A loop tyrosine, its broad ring tipped with a hydroxyl, is the most distinctive residue of the site studied here, a patch of loops and strands on a single-stranded DNA-binding protein from a viral metagenome. The binder is a nanobody, numbered sequentially along its chain rather than by an antibody scheme. All structures are computer predictions, and all outcomes are computed at the modelled interface, not measured.

Target: MKYNDMKKAAEKKDAMSDLTPTFYQFEKKGDGFVGRLKHVVSVQSSLSEGSYNQYLFDTDDGLIKCAFGAATDKEVEAVFKVGNVYSVEFLGKLKISNKRTVNKFSIMEIDEAAIAGEEQNKDVPF

Starting nanobody: QVQLVESGGGLVQPGRSLRLSCAASGYPFSIYRSAWYRQAPGKQRELVASITSFGSTEYADSVKGRFTISRDNGKNTVYLQMNSLKPEDTAVYYCNVNNNDYWGQGTQVTVSS

Folding the sequences together gives this model.
């Protein structure tokens, strides 16, 4: 079977997945998601001299990319692990000086081992 | 393509309840904010309630304590439970997602004796 024929067959059976990430914008306080960290890429900013990180997350509704900003990048760099699940919530902009704001986030790791134990307890008849 | 389908509207007497549903498809529902708006004839559309992807809620003052917004990400559905309905709640109710990017067709709620 040629590759173009495989595509046609998969389309007929709804057997294709869209792997193109949506870029997630944090616009209002409380915006956010839960997802598994898949990849981190450092990107040169076109609007400044610095770099920033883009984060690829696998969510219940597909792959997304997002950015937190340099301050948050530094905070999570030492603790983020690819493959771990995180809750990411935007807390709004924080004024740190007369002319400077930073985006503030609540980023929490979800302990999958603890949840697996809880599900086992729920499935036990008692 | 994004589709939002509202249902659950109708004609009810004051003091009764209705539950609105908005079924969503064609977008990543579980990671976006959802909201209900309403528009009465001759008035501007107003926010009724919103819910974040984490379940945090906000309400218009006129509906606090009477209306409850909720979501079921497994069904891609947002709900509005409307209790103690008043004639002033009469309007077309619209489902909205992703900060006003997507809208449904609306469902009519009429509260009349």
């Amino acid at each position: 079977m040629k590759y173009n024929d495989m595509k046609k067959a998969a389309e007929k059976k709804d057997a294709m997945s869209d792997l193109t990430p949506t870029f997630y914008q944090f616009e209002k306080k409380g915006d956010g998601f839960v997802g598994r960290l898949k990849h981190v890429v450092s990107v040169q900013s076109s609007l400044s001299e610095g770099s920033y990180n883009q984060y690829l997350f696998d969510t219940d509704d597909g792959l997304i990319k997002c950015a937190f900003g340099a301050a948050t990048d530094k905070e999570v760099e030492a603790v983020f692990k690819v493959g771990n699940v995180y809750s990411v919530e935007f807390l709004g902009k924080l004024k740190i000086s007369n002319k400077r704001t930073v985006n503030k986030f609540s980023i929490m790791e979800i302990d999958e081992a603890a949840i697996a134990g809880e599900e086992q307890n729920k499935d036990v008849p008692f | 393509q994004v589709q939002l389908v509202e249902s659950g509207g109708g004609l009810v007497q004051p003091g009764r309840s209705l539950r609105l549903s908005c079924a969503a498809s064609g977008y990543p529902f579980s990671i976006y904010r959802s909201a209900w708006y309403r528009q009465a004839p001759g008035k501007q559309r107003e926010l009724v309630a919103s819910i974040t992807s984490f379940g945090s809620t906000e309400y218009a003052d006129s509906v606090k304590g009477r209306f409850t917004i909720s979501r079921d990400n497994g069904k891609n559905t947002v709900y509005l439970q409307m209790n103690s309905l008043k004639p002033e709640d009469t309007a077309v109710y619209y489902c909205n997602v992703n900060n006003n990017d997507y809208w449904g067709q609306g469902t009519q709620v009429t509260v009349s004796s």

The starting design has no reliably predicted placement on the target.

## Mutant 1: positions 52 and 98

The binder takes asparagine in place of Thr52 (CDR2) and serine in place of Asn98 (CDR3). The predicted effect on binding is strongly favorable. A definite pose appears, with Asn52 resting against target Gly30 and hydrogen-bonding to its backbone, which glycine leaves accessible. Binder Ser98 only grazes target Glu27. Neither edit is tested alone, and both carry forward.

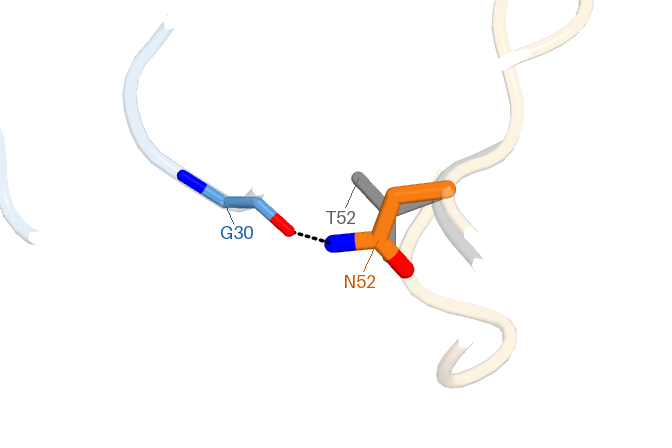
Asparagine in place of binder Thr52 beside target Gly30, with the old side chain gray, the new one orange and the target blue. Dashes in these pictures mark polar contacts in a single prediction; the description keeps to bonds found in a majority of the models.

## Mutant 2: position 30

With alanine in place of Ser30 in CDR1, the binder is predicted to be far inferior. Serine hydrogen-bonds to target Asp61 through both backbone and side chain, whereas the mutant has no dependable pose. The hydroxyl may help in this setting, and serine stays for now.

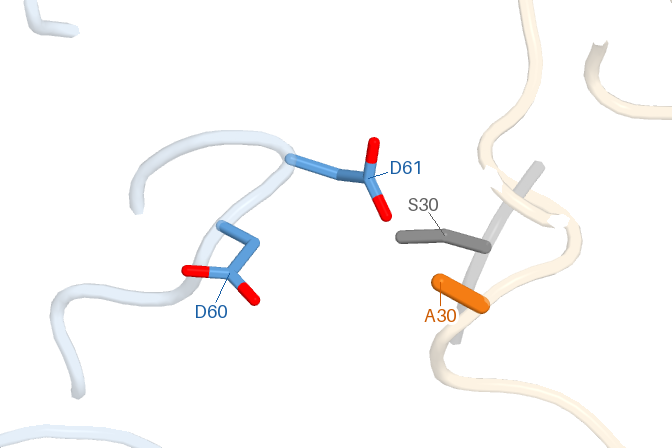
Alanine in place of binder Ser30, with target Asp60 and Asp61.

## Mutant 3: positions 29 and 54

Putting glutamate in place of binder Phe29 and tyrosine in place of Phe54 sharply reduces predicted affinity. Phe29 brushes target Asp61, while Phe54 lies against target Gly32, Phe33 and Glu89. The mutant cannot be placed reliably. Charge repulsion or a crowded hydroxyl could be responsible, and both edits are dropped.

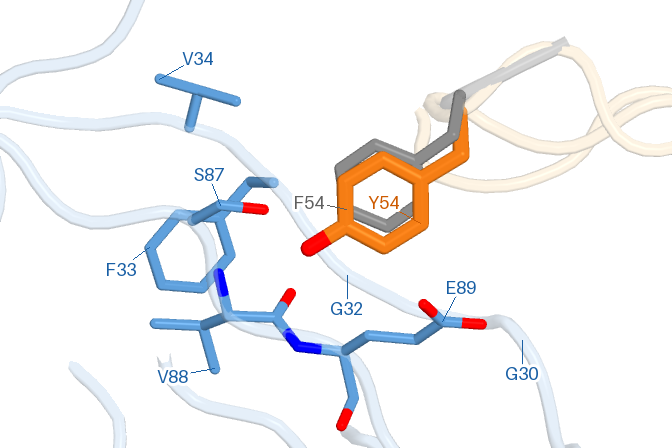
Tyrosine in place of binder Phe54, overlaid on the earlier pose near target Gly32, Phe33 and Glu89.

## Mutant 4: positions 27, 30 and 34

CDR1 takes isoleucine in place of Tyr27, alanine in place of Ser30 and leucine in place of Ser34. The computed effect on binding is favorable, and all three edits are kept. Binder positions 27 and 34 make no lasting target contact before or after. Ala30 retains the backbone bond to target Asp61, so the serine hydroxyl is dispensable in this company. Binder Asn99 loses its bond to the backbone of target Gln25. These contacts do not explain the gain.

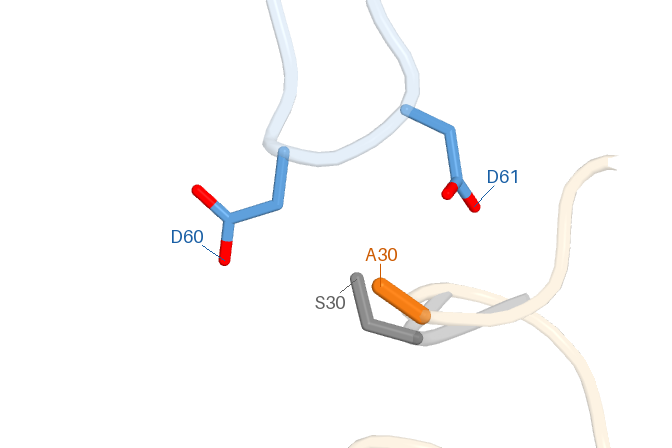
Alanine in place of binder Ser30, beside target Asp60 and Asp61.

## Mutant 5: position 28

With glycine in place of Pro28, the nanobody is expected to be a superior binder, and the edit carries forward. Proline presses against target Asp61, which glycine hardly reaches, and binder Phe29 loses its backbone bond to that aspartate. However, binder Asn99 regains its bond to target Gln25, nestles against it and adds a backbone bond to target Glu27. A more flexible CDR1 may let the whole binder settle differently.

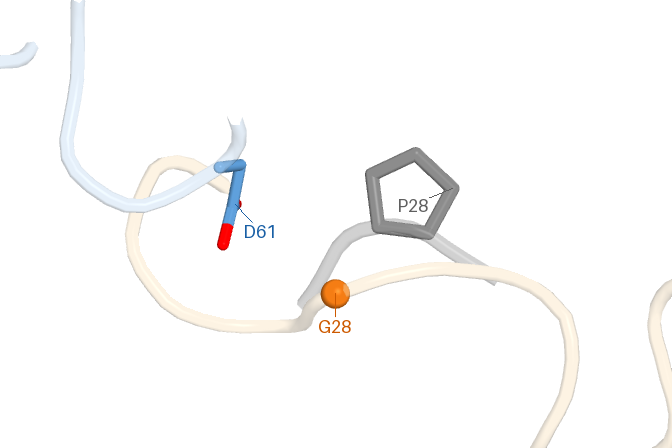
Glycine in place of binder Pro28, with target Asp61.

## Mutant 6: positions 30, 32 and 58

Placing proline in place of binder Ala30, glycine in place of Tyr32 and histidine in place of Glu58 greatly reduces modelled affinity. No trustworthy pose remains. Each edit threatens something: proline lacks a backbone NH to offer target Asp61, glycine has no ring to lay on target Tyr24, and histidine cannot reproduce the salt bridge to target Lys28. None is kept.

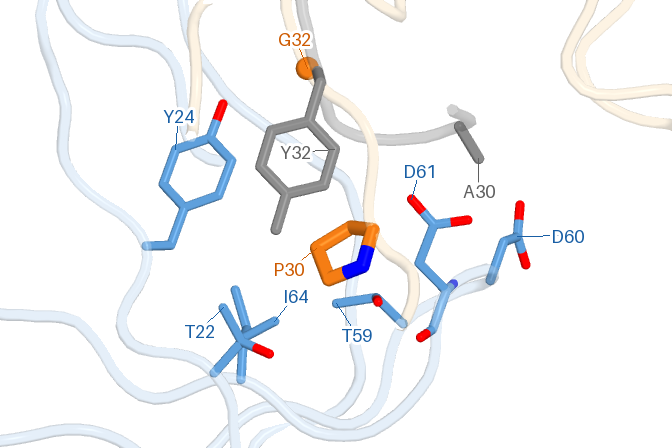
Proline in place of binder Ala30 and glycine in place of Tyr32, overlaid on the earlier pose near target Tyr24 and Asp61.

## Mutant 7: positions 28, 33 and 54

The binder receives glutamine in place of Gly28, tyrosine in place of Arg33 and tyrosine in place of Phe54. The predicted effect is severely detrimental. In the best design so far, Arg33 forms salt bridges with target Glu27 and Asp31, which neutral tyrosine cannot do. The mutant has no settled pose, so the edits cannot be judged separately, and all are discarded.

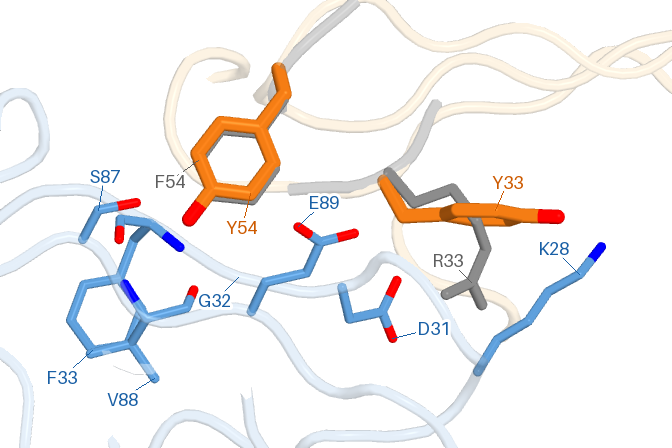
Tyrosines in place of binder Arg33 and Phe54, overlaid on the earlier pose near target Lys28, Asp31, Phe33 and Glu89.

## Mutant 8: position 31

With leucine in place of Ile31, the binder is modelled as far inferior. Isoleucine fits among target Tyr24, Phe33, Thr59, Asp61 and Ile64. Leucine keeps the backbone bonds to Tyr24 and Asp61 but loses touch with Phe33 and Ile64. Binder Arg33 also ends up near the like-charged target Lys28. The two isomers branch at different carbons, so shape probably matters here. Isoleucine stays.

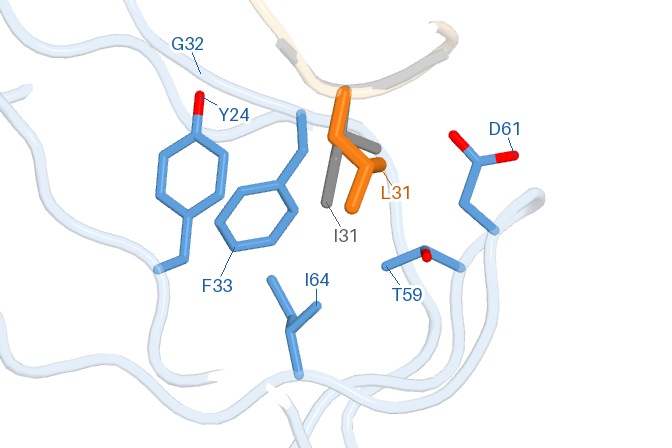
Leucine in place of binder Ile31, among target Tyr24, Phe33, Thr59, Asp61 and Ile64.

## Mutant 9: position 52

Glutamate in place of binder Asn52 greatly reduces expected affinity. It still touches target Gly30 but loses the backbone hydrogen bond, and it brings a negative charge close to target Asp31. A neutral hydrogen-bond donor seems better suited, and asparagine remains.

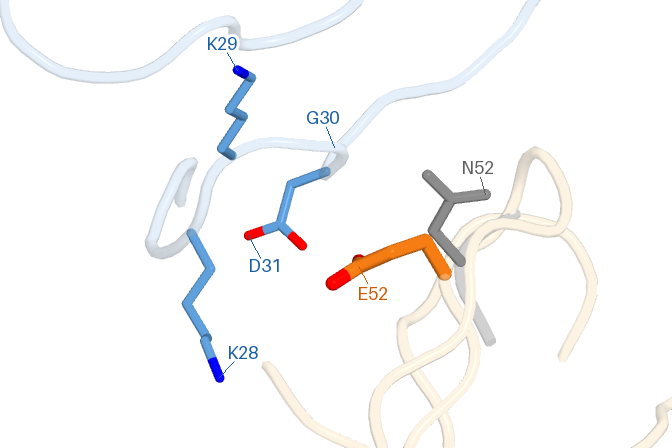
Glutamate in place of binder Asn52, near target Gly30 and Asp31.

## Mutant 10: position 33

The computed effect of valine in place of binder Arg33 is strongly detrimental. Valine leans on target Asp31, but the salt bridges to it and to Glu27 vanish. Binder Glu58 also loses target Lys28, and binder Asn99 its backbone bond to Glu27. Arginine appears to support a wider polar network and is retained.

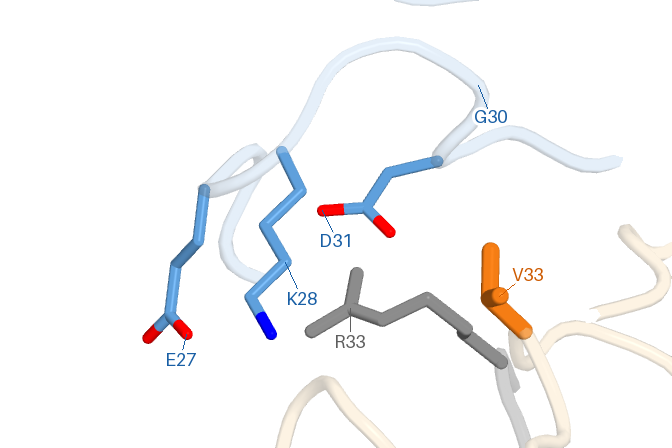
Valine in place of binder Arg33, with target Glu27, Lys28 and Asp31.

## Mutant 11: positions 30, 31 and 99

With serine in place of Ala30, leucine in place of Ile31 and arginine in place of Asn99, the binder is predicted to be much weaker. Serine restores the side-chain bond to target Asp61, but leucine loses its backbone bond there and again misses target Phe33. Arginine trades target Gln25 and Glu27 for a hydrogen bond to Thr22. The losses apparently dominate, and no edit is adopted.

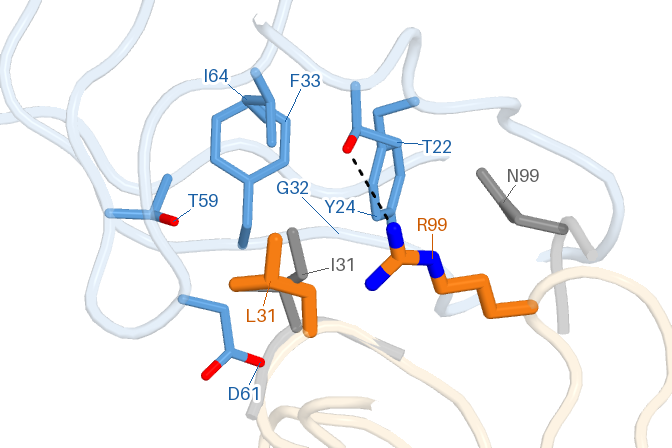
Leucine in place of binder Ile31 and arginine in place of Asn99, near target Thr22, Tyr24, Phe33 and Asp61.

## Mutant 12: position 33

Leucine in place of binder Arg33 reduces predicted affinity. It only skims target Lys29, Gly30 and Asp31, and the same polar network breaks as with valine. Binder Tyr37 gains a hydrogen bond to target Lys28, perhaps softening the loss, but arginine stays.

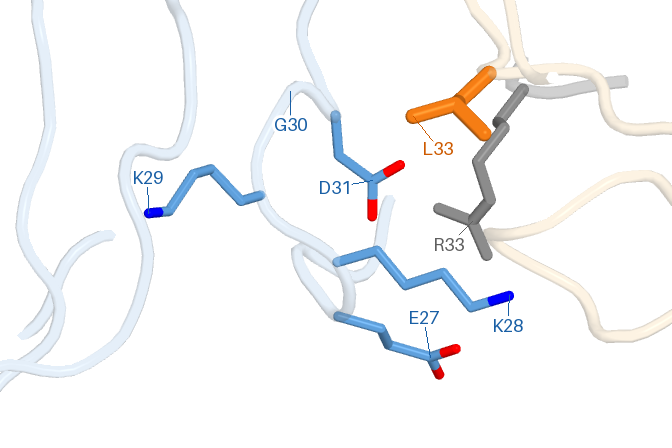
Leucine in place of binder Arg33, beside target Glu27 through Asp31.

## Mutant 13: positions 32 and 54

The modelled effect of aspartate in place of binder Tyr32, with tyrosine in place of Phe54, is heavily detrimental. Aspartate removes the ring that meets target Tyr24, and no reliable pose survives. Every mutant carrying Tyr54 has lost its pose, but always alongside other edits, so the hydroxyl is only a suspect. Neither edit is kept.

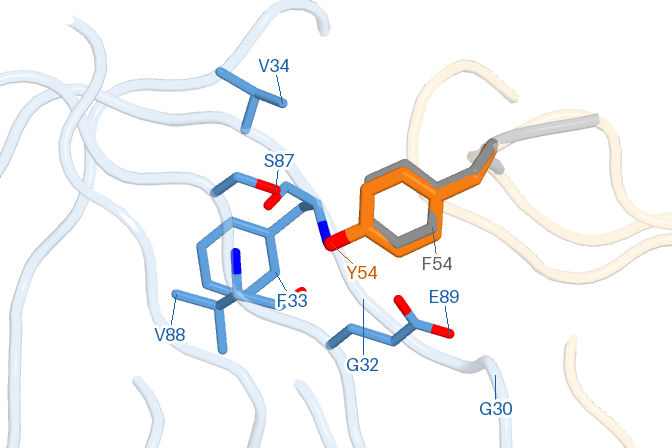
Tyrosine in place of binder Phe54, overlaid on the earlier pose beside target Gly32, Phe33 and Glu89.

## Mutant 14: position 33

With histidine in place of Arg33, the binder is expected to be far inferior. Histidine touches target Lys28 and Gly30 and hydrogen-bonds to Asp31, yet forms no salt bridge. Binder Asn99 gains a bond to Asp31 but loses its backbone bond to Glu27. Being shorter and mostly neutral, histidine probably cannot span these acids as arginine does, and it is set aside.

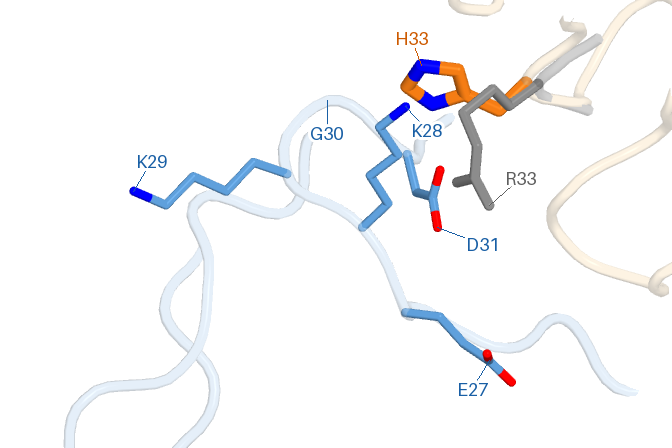
Histidine in place of binder Arg33, with target Glu27, Lys28, Gly30 and Asp31.

## Mutant 15: position 99

Leucine in place of binder Asn99 lowers computed affinity. Asparagine engages target Gln25 and Glu27, whereas leucine merely grazes Thr22. Arginine lost the same contacts, suggesting that a compact amide suits this loop. Asparagine is kept.

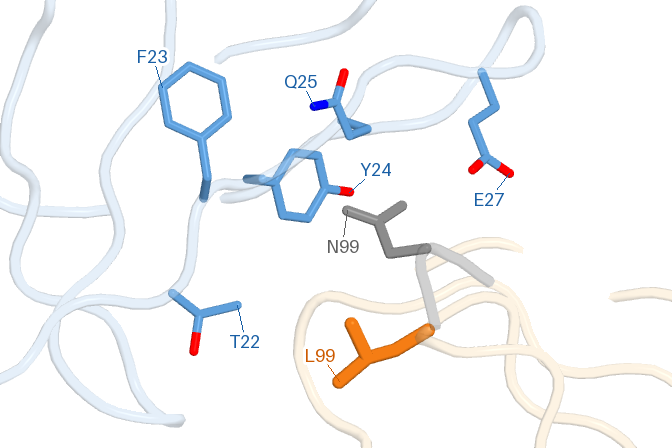
Leucine in place of binder Asn99, near target Thr22, Gln25 and Glu27.

## Mutant 16: positions 28, 31 and 99

The binder takes alanine in place of Gly28, leucine in place of Ile31 and arginine in place of Asn99. The predicted effect is strongly detrimental, and no credible pose emerges. The latter two edits disturbed contacts with target Phe33, Gln25 and Glu27 in earlier mutants, while alanine's share is unknown. All are dropped.

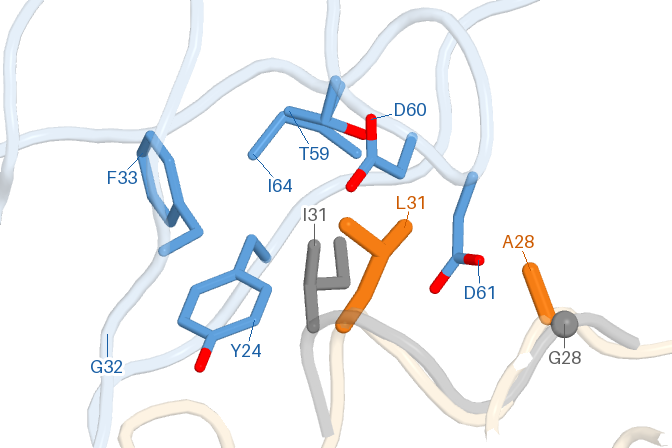
Leucine in place of binder Ile31 and alanine in place of Gly28, overlaid on the earlier pose near target Tyr24, Phe33 and Asp61.

## The overall best design

Mutant 5, carrying Ile27, Gly28, Ala30, Leu34, Asn52 and Ser98, is best overall. It has a confidently modelled interface and is predicted to bind far better than the start.

Final nanobody: QVQLVESGGGLVQPGRSLRLSCAASGIGFAIYRLAWYRQAPGKQRELVASINSFGSTEYADSVKGRFTISRDNGKNTVYLQMNSLKPEDTAVYYCNVSNNDYWGQGTQVTVSS

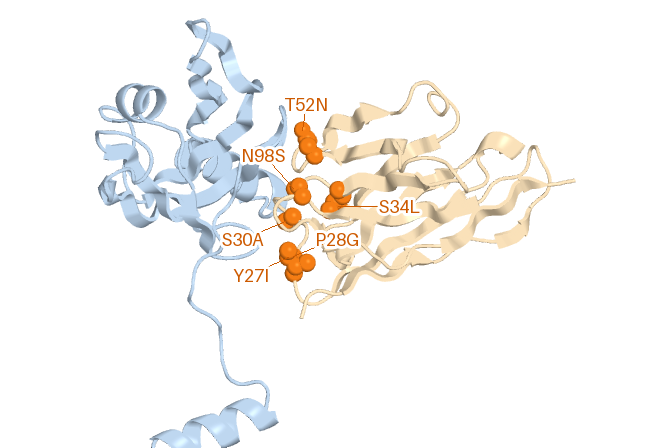
The final complex, with the target pale blue, the binder pale orange and side chains that differ from the start as orange spheres.

## What this target wants

In CDR1, the predictions favor isoleucine at binder position 31, reaching target Phe33 and Ile64, and arginine at 33, bridging target Glu27 and Asp31. Glycine is preferred to proline at binder position 28, and the backbone at 30 and 31 should remain free to bond with target Asp61.

They also favor compact amides at binder positions 52 and 99, bonding to the target backbone at Gly30 and Gln25. Binder Tyr32 on target Tyr24, Ser53 on the backbone of Gly32, Phe54 on Phe33 and Glu58 paired with Lys28 complete the modelled interface, though none is tested alone.

The predictions argue against leucine at binder position 31 or 99, a negative charge at 52, and giving up the long, positive side chain at 33. Tyrosine at 54 calls for caution.